Client: Which surface of the target does my binder cover? The target is a DNA ligase D 3'-phosphoesterase domain-containing protein from the Terrabacteria group.

Target: MAQRFVVQVHDATRLHFDVRIESGGVLRSWAVPKGPSMDPGVRRLAVQVDDHDLAAGEFEGVHQGRRRGTGAVIIWDEGTADVVRDEPDRLSIVLDGHKLAGRFELVRTGGTQWILVKGADDHARRGSDVAHDQPASVRSGRTWQEVAALEQPTR

Starting binder: EEKITKEDFEKALEKVKKVSESEEARKKALKRFEIFSKISISFLNEKLGMTKKDFFDIVDDMIEMA

Structure prediction before any mutation:
């Protein structure tokens, strides 16, 4: 099934990537502190969080809220996800985005804790660090720092 | 090629126990590590192909997310 995916970078209390896969009218979501990698030798912690409304995946800007942890959000990557395996402890997807491409595996290690792994296919980039090296939004071309600076009150 | 060992789990546990930001943060980090530690060493090494570097990076992330 081909569905939408989006990866947002969120400068909250701590910086993280939110990997979201559309399924059944919601966004299944994982917080990935170091972000996804195109290097199949890399293992990333991915903590599953509550499903989000589809509209949440369209947001780029600064959340203004009462609670600590609202901050800059950018759409770091987006495209389609083809879910090829969906089991309680294993999600296998094929992504077609601007930065992420090819097979990815999410393997549950217990509770809400998963490990995100890039599959060893023709899209793999060994030794790469796309989360660090390509930091800008695919929509605006801005980094999260730039978005945060644009939304700061005038002094 | 460095495989994850029981000593690495012991080192990771000591690191998690030393979380001092708050008792709540330490308890959350310990709970995350406890769940993670139930995964067999063989599974991490053989099925996931996890390096020691990734293992400790993941432990650090568990601490920071708490």
């Amino acid at each position: 099934m081909a569905q939408r995916f989006v990866v947002q970078v969120h400068d909250a209390t701590r910086l993280h990537f939110d990997v979201r896969i559309e399924s059944g009218g919601v966004l299944r979501s994982w917080a990935v502190p170091k972000g996804p990698s195109m290097d199949p030798g890399v293992r990333r912690l991915a903590v599953q969080v509550d499903d989000h409304d589809l509209a949440a995946g369209e947001f780029e800007g600064v959340h203004q809220g009462r609670r600590r942890g609202t901050g800059a959000v950018i759409i770091w990557d987006e495209g389609t996800a083809d879910v090829v395996r969906d089991e309680p402890d294993r999600l296998s997807i094929v992504l077609d985005g601007h930065k992420l491409a090819g097979r990815f595996e999410l393997v549950r290690t217990g509770g809400t804790q998963w490990i995100l792994v890039k599959g060893a296919d023709d899209h793999a980039r060994r030794g790469s660090d796309v989360a660090h090296d390509q930091p800008a939004s695919v929509r605006s071309g801005r980094t999260w720092q730039e978005v945060a600076a644009l939304e700061q009150p005038t002094r | 090629e460095e495989k994850i060992t029981k000593e690495d789990f012991e080192k990771a546990l000591e690191k998690v126990k030393k979380v001092s930001e708050s008792e709540e943060a330490r308890k959350k980090a310990l709970k995350r590590f406890e769940i993670f530690s139930k995964i067999s060493i063989s599974f991490l090494n053989e099925k996931l192909g996890m390096t020691k570097k990734d293992f400790f990076d993941i432990v650090d992330d568990m601490i920071e997310m708490a």

Consultant: It covers strands bearing the target's Leu45, Val47, Val107, Thr109 and Ile115, and loops bearing Arg14, Pro33, Lys34 and Arg43. Every structure and binding outcome here is computed, not measured. Each round's swaps go into the parent, the best binder so far.

Client: Would you expect Ile39Leu, Leu48Gly and Met50Gln to destabilise the complex?

Consultant: Yes, it is likely much less stable, with no reliable pose. In the parent, these positions touch the target's Thr109, Val107, and Arg43 and Ile115, respectively. Stripping hydrophobic bulk from 48 and 50 may be responsible, but the swaps can't be separated.

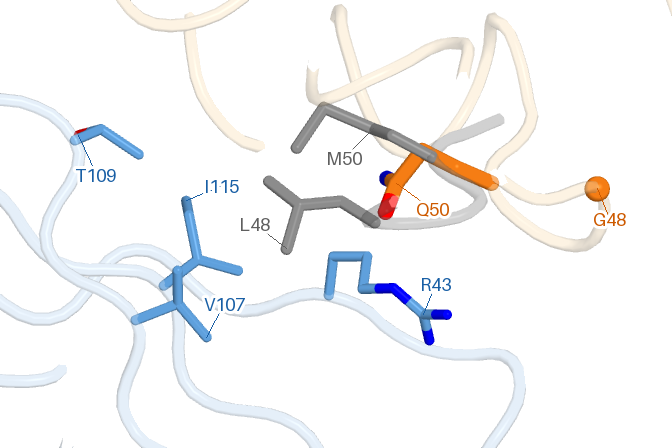
Met50Gln and Leu48Gly overlaid on the parent's pose near Arg43, Val107, Thr109 and Ile115, with old side chains gray, new ones orange and target residues blue. Dashes in these pictures mark polar contacts in a single prediction; some don't hold up in repeat predictions, and the text doesn't count them.

Client: If the binder carried Asp54Asn, would binding get stronger?

Consultant: Yes, it is predicted to. This helix 4 residue still rests against the target's Arg43, but its hydrogen bond moves from the backbone of Arg43 to that of Gly41. Unlike aspartate, asparagine can donate to a backbone carbonyl, which may help. The binder's Ile58 also gains the target's Arg44 and Ile115, though Asp57 and Met62 lose their contacts. This becomes the parent.

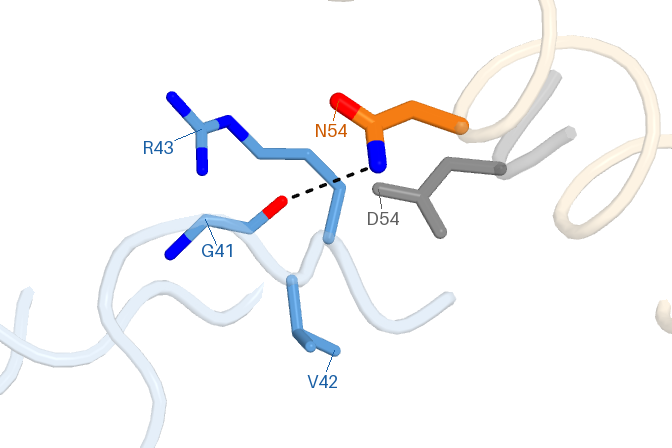
Asp54Asn beside the target's Gly41, Val42 and Arg43.

Client: Do Ala25Arg, Arg32Tyr and Thr51Asn strengthen the hold?

Consultant: No, predicted binding stays roughly level. Tyr32 keeps the backbone hydrogen bond to the target's Gln113 and adds packing on Val47, while Arg25 brings positive charge beside the target's Arg14. These effects may cancel, and the parent stays.

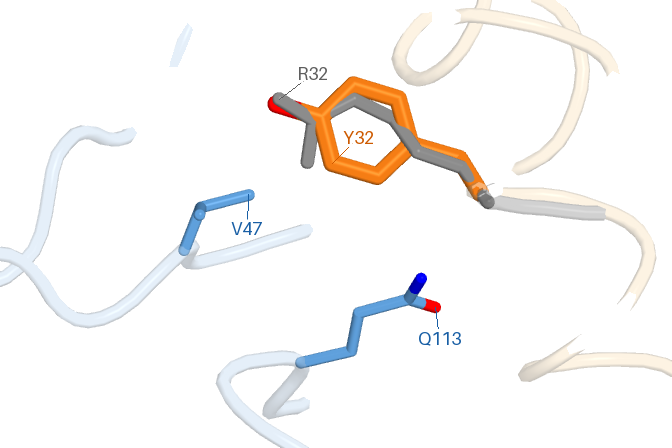
Arg32Tyr with the target's Val47 and Gln113.

Client: Does Thr51Asn alone bind more tightly or more loosely than the parent?

Consultant: Neither, in the predictions. This loop position makes no lasting target contact with either side chain, which probably explains it.

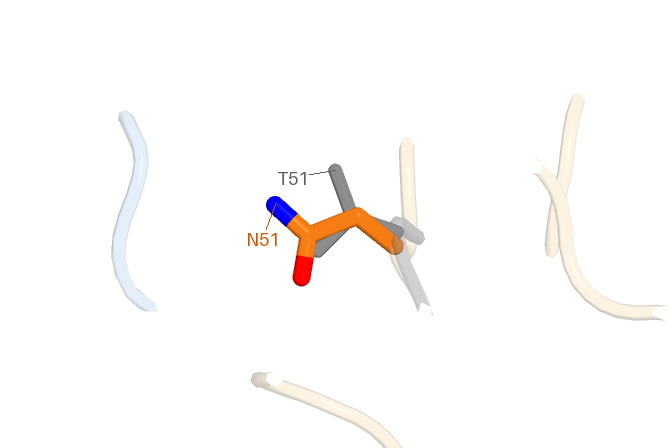
Thr51Asn, with no target residue near enough to draw.

Client: So if I introduce Leu48Phe, does binding go down?

Consultant: Yes, it is expected to drop. Leu48, in helix 3, sits against the target's Val107 and forms a backbone hydrogen bond to Arg43. Phenylalanine keeps both and reaches Ile115, but the binder's Phe43 loses Val107 and Met50 loses Ile115. The ring seems to crowd out its neighbours.

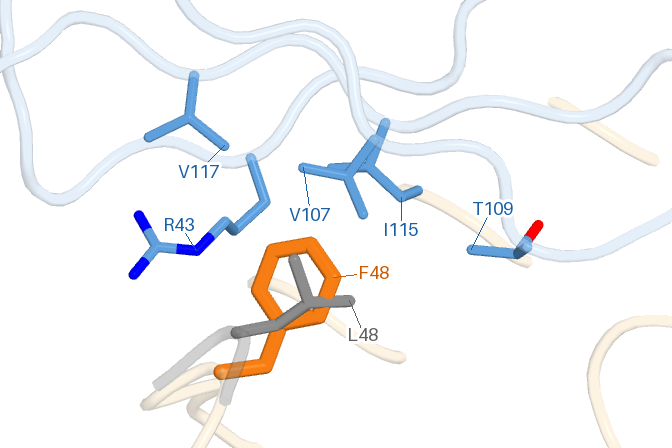
Leu48Phe among the target's Arg43, Val107, Thr109, Ile115 and Val117.

Client: Would Ile35Asn, Ile39Asn and Gly49Trp destabilise the complex?

Consultant: Yes, it is likely destabilised. Asn35 still touches the target's Gly110, Asn39 adds a hydrogen bond to Thr109's backbone, and Trp49 only grazes Arg43. The binder's Phe43 loses the target's Val107. Lost hydrophobic surface or a stiffer loop could be the cost.

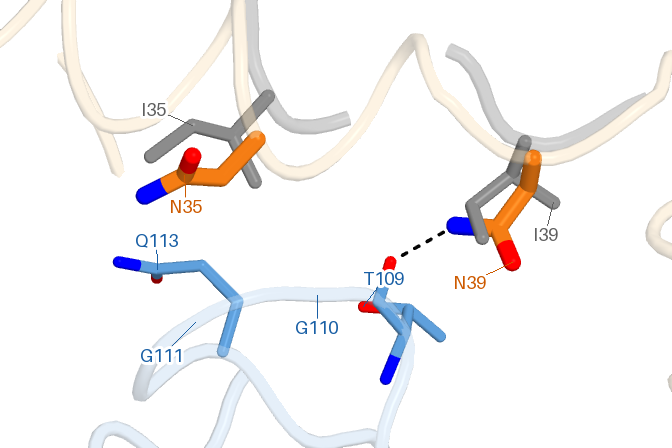
Ile35Asn and Ile39Asn near the target's Thr109, Gly110, Gly111 and Gln113.

Client: With Glu21Ala, Leu48Phe and Asp61Lys, would binding get stronger?

Consultant: No, it is predicted to weaken sharply, and no dependable pose emerges. The parent's Glu21 and Asp61 form salt bridges with the target's Arg14 and Lys34. Both acids go, and Lys61 could repel Lys34, compounding the already unfavorable Phe48.

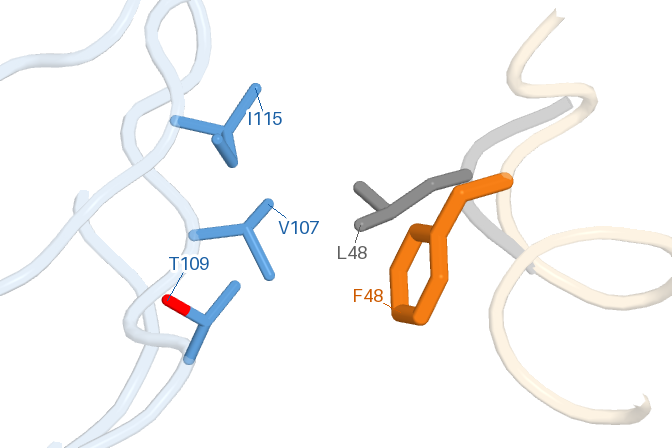
Leu48Phe overlaid on the parent's pose near the target's Val107, Thr109 and Ile115.

Client: Do Ser22Asp, Lys27Glu and Ile39Val strengthen the hold?

Consultant: No, computed binding is about unchanged. Positions 22 and 27 have no persistent target contact, and the smaller valine meets the target's Thr109 as isoleucine does.

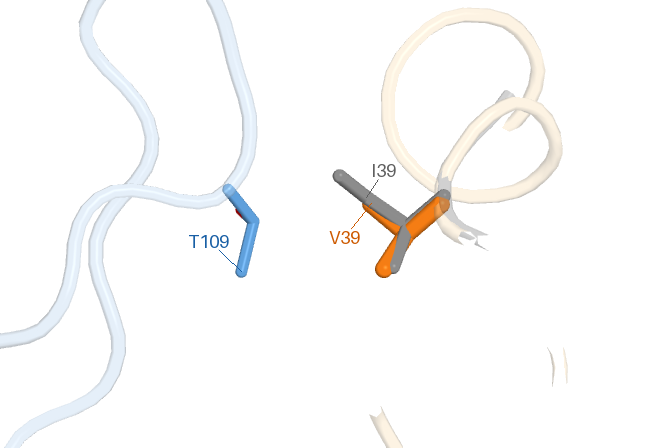
Ile39Val beside the target's Thr109.

Client: Is the Glu21Gln variant tighter or looser than the parent?

Consultant: Neither; it is predicted to bind about as well. The neutral amide gives up the salt bridge to the target's Arg14, so that pairing appears dispensable.

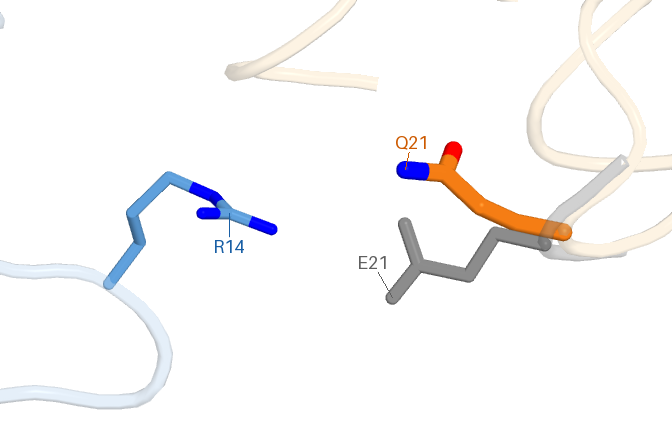
Glu21Gln and the target's Arg14.

Client: If I introduce Phe36His, Met50Val and Glu64Lys, does binding go down?

Consultant: Yes, predicted binding drops steeply. Valine still touches the target's Arg43 but lacks methionine's reach to Ile115. Position 36 remains marginal, and Lys64 keeps the backbone hydrogen bond to the target's Arg14 while reversing the charge by that basic residue. The shorter side chain and the new charge are both suspects.

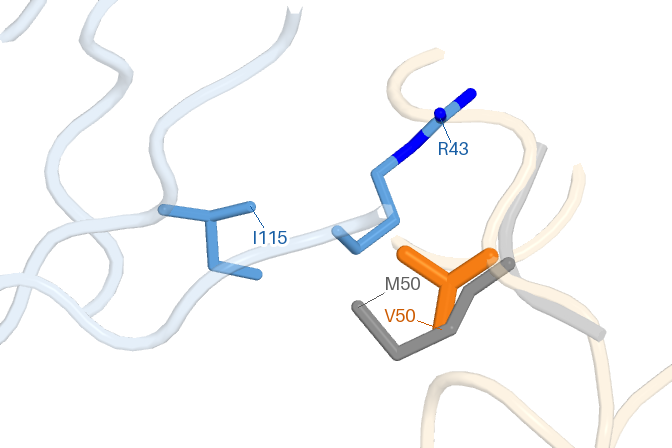
Met50Val with the target's Arg43 and Ile115.

Client: Would you expect Leu48Thr to destabilise the complex?

Consultant: Yes, it is likely destabilised greatly. The backbone bond to the target's Arg43 survives, but threonine touches Ile115 instead of Val107. The binder's Met50 loses Arg43, and Ile58 loses Ile115. With phenylalanine also faring worse, this spot seems to need leucine's size and shape as well as its hydrophobicity.

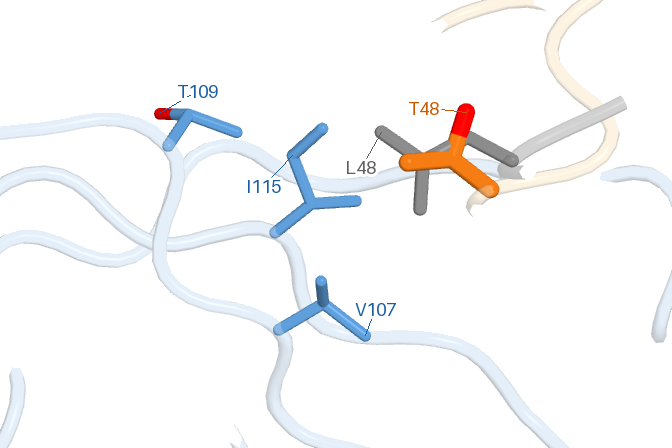
Leu48Thr near the target's Val107, Thr109 and Ile115.

Client: If the binder carried Arg32Pro, Leu48Ile and Asp61Glu, would binding get stronger?

Consultant: No, it is modelled as far weaker. Proline loses the backbone hydrogen bond to the target's Gln113 and may distort helix 2. Glu61 trades Pro33 packing and the Lys34 salt bridge for a bond to Leu45's backbone, all on the target. Ile48 keeps leucine's contacts, and no single swap can be blamed.

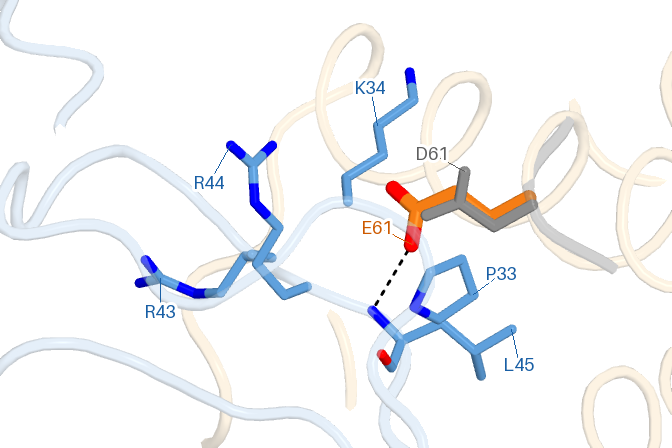
Asp61Glu among the target's Pro33, Lys34, Arg43, Arg44 and Leu45.

Client: Does Ile39Ser strengthen the hold?

Consultant: No, predicted binding stays about where it is. Serine only brushes the target's Thr109, suggesting that isoleucine's packing there contributes little.

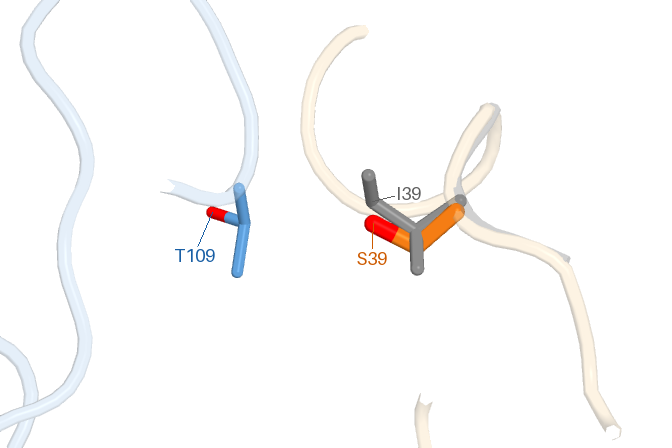
Ile39Ser beside the target's Thr109.

Client: With Arg32Leu, Phe36Tyr and Asp61Glu, is binding tighter or looser?

Consultant: Looser, by prediction. Leu32 keeps the backbone bond to the target's Gln113 but stops packing against it, and Tyr36 hardly touches the target. Glu61 again gives up the target's Pro33 and the Lys34 salt bridge. It may be too long here, though it never appears alone.

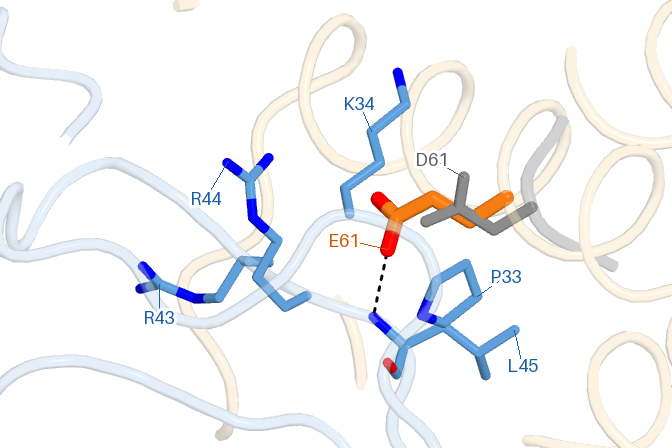
Asp61Glu with the target's Pro33, Lys34, Arg43, Arg44 and Leu45.

Client: So if I introduce Glu21Asp, Ile39Val and Asp61Thr, does binding go down?

Consultant: No, it is predicted to go up. Positions 21 and 61 lose their salt bridges, but Thr61 stays against the target's Pro33 and Leu45, and Val39 against Thr109. The binder's Gly49 gains a backbone hydrogen bond to the target's Arg43, Met62 regains Leu45, and Ile35 reaches Gln113. Threonine's methyl may suit that nonpolar patch, although no variant isolates it. All three swaps enter the parent.

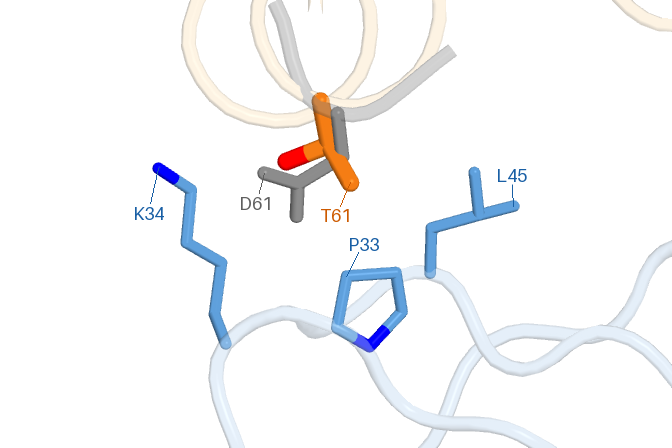
Asp61Thr with the target's Pro33, Lys34 and Leu45.

Client: Would Arg32Pro, Leu48Gly and Glu64Arg destabilise the complex?

Consultant: Yes, likely severely, with no trustworthy pose. Proline threatens the bond to the target's Gln113, and glycine removes the side chain covering Val107. Arginine replaces an acid that now forms a salt bridge with the target's Lys34. Each could contribute.

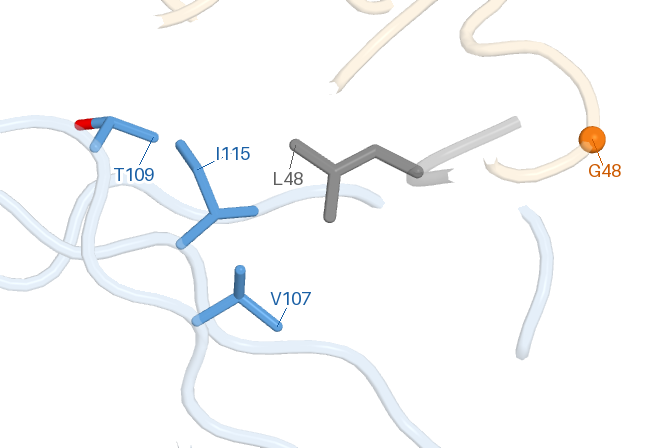
Leu48Gly overlaid on the parent's pose near the target's Val107, Thr109 and Ile115.

Client: Which design comes out best?

Consultant: The one carrying Glu21Asp, Ile39Val, Asp54Asn and Asp61Thr. It is predicted to bind far better than the start, with a confidently modelled interface.

Final binder: EEKITKEDFEKALEKVKKVSDSEEARKKALKRFEIFSKVSISFLNEKLGMTKKNFFDIVDTMIEMA

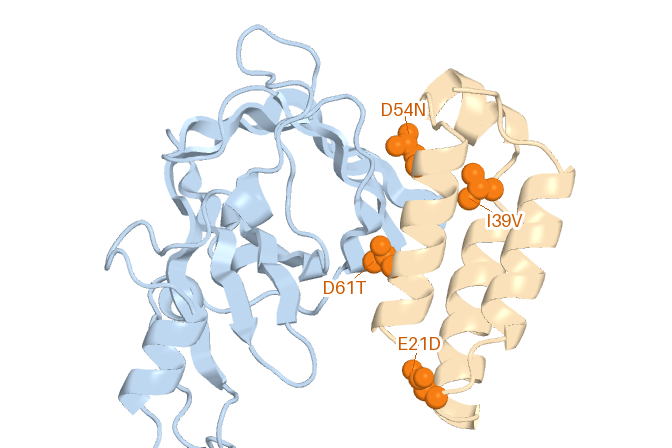
The final complex, with the target pale blue, the binder pale orange and the changed side chains as orange spheres.

Client: What does this target want from a binder?

Consultant: The predictions favor a closely fitted hydrophobic centre: leucine at 48 on the target's Val107, methionine at 50 reaching Arg43 and Ile115, and isoleucine at 58 over Leu45. They favor asparagine at 54, bonding to the target's Gly41 backbone. With less certainty, they favor compact threonine at 61 against the target's Pro33 and Leu45, glutamate at 64 facing Lys34, and a residue at 32 that both packs on and bonds to Gln113. Binder positions 21, 39 and 51 look tolerant.

They argue against replacing Leu48, even with a ring that makes more contacts itself. Judging from combined swaps only, they also disfavor shortening Met50, proline at 32, and positive charge at 61 or 64, near the target's Lys34 and Arg14.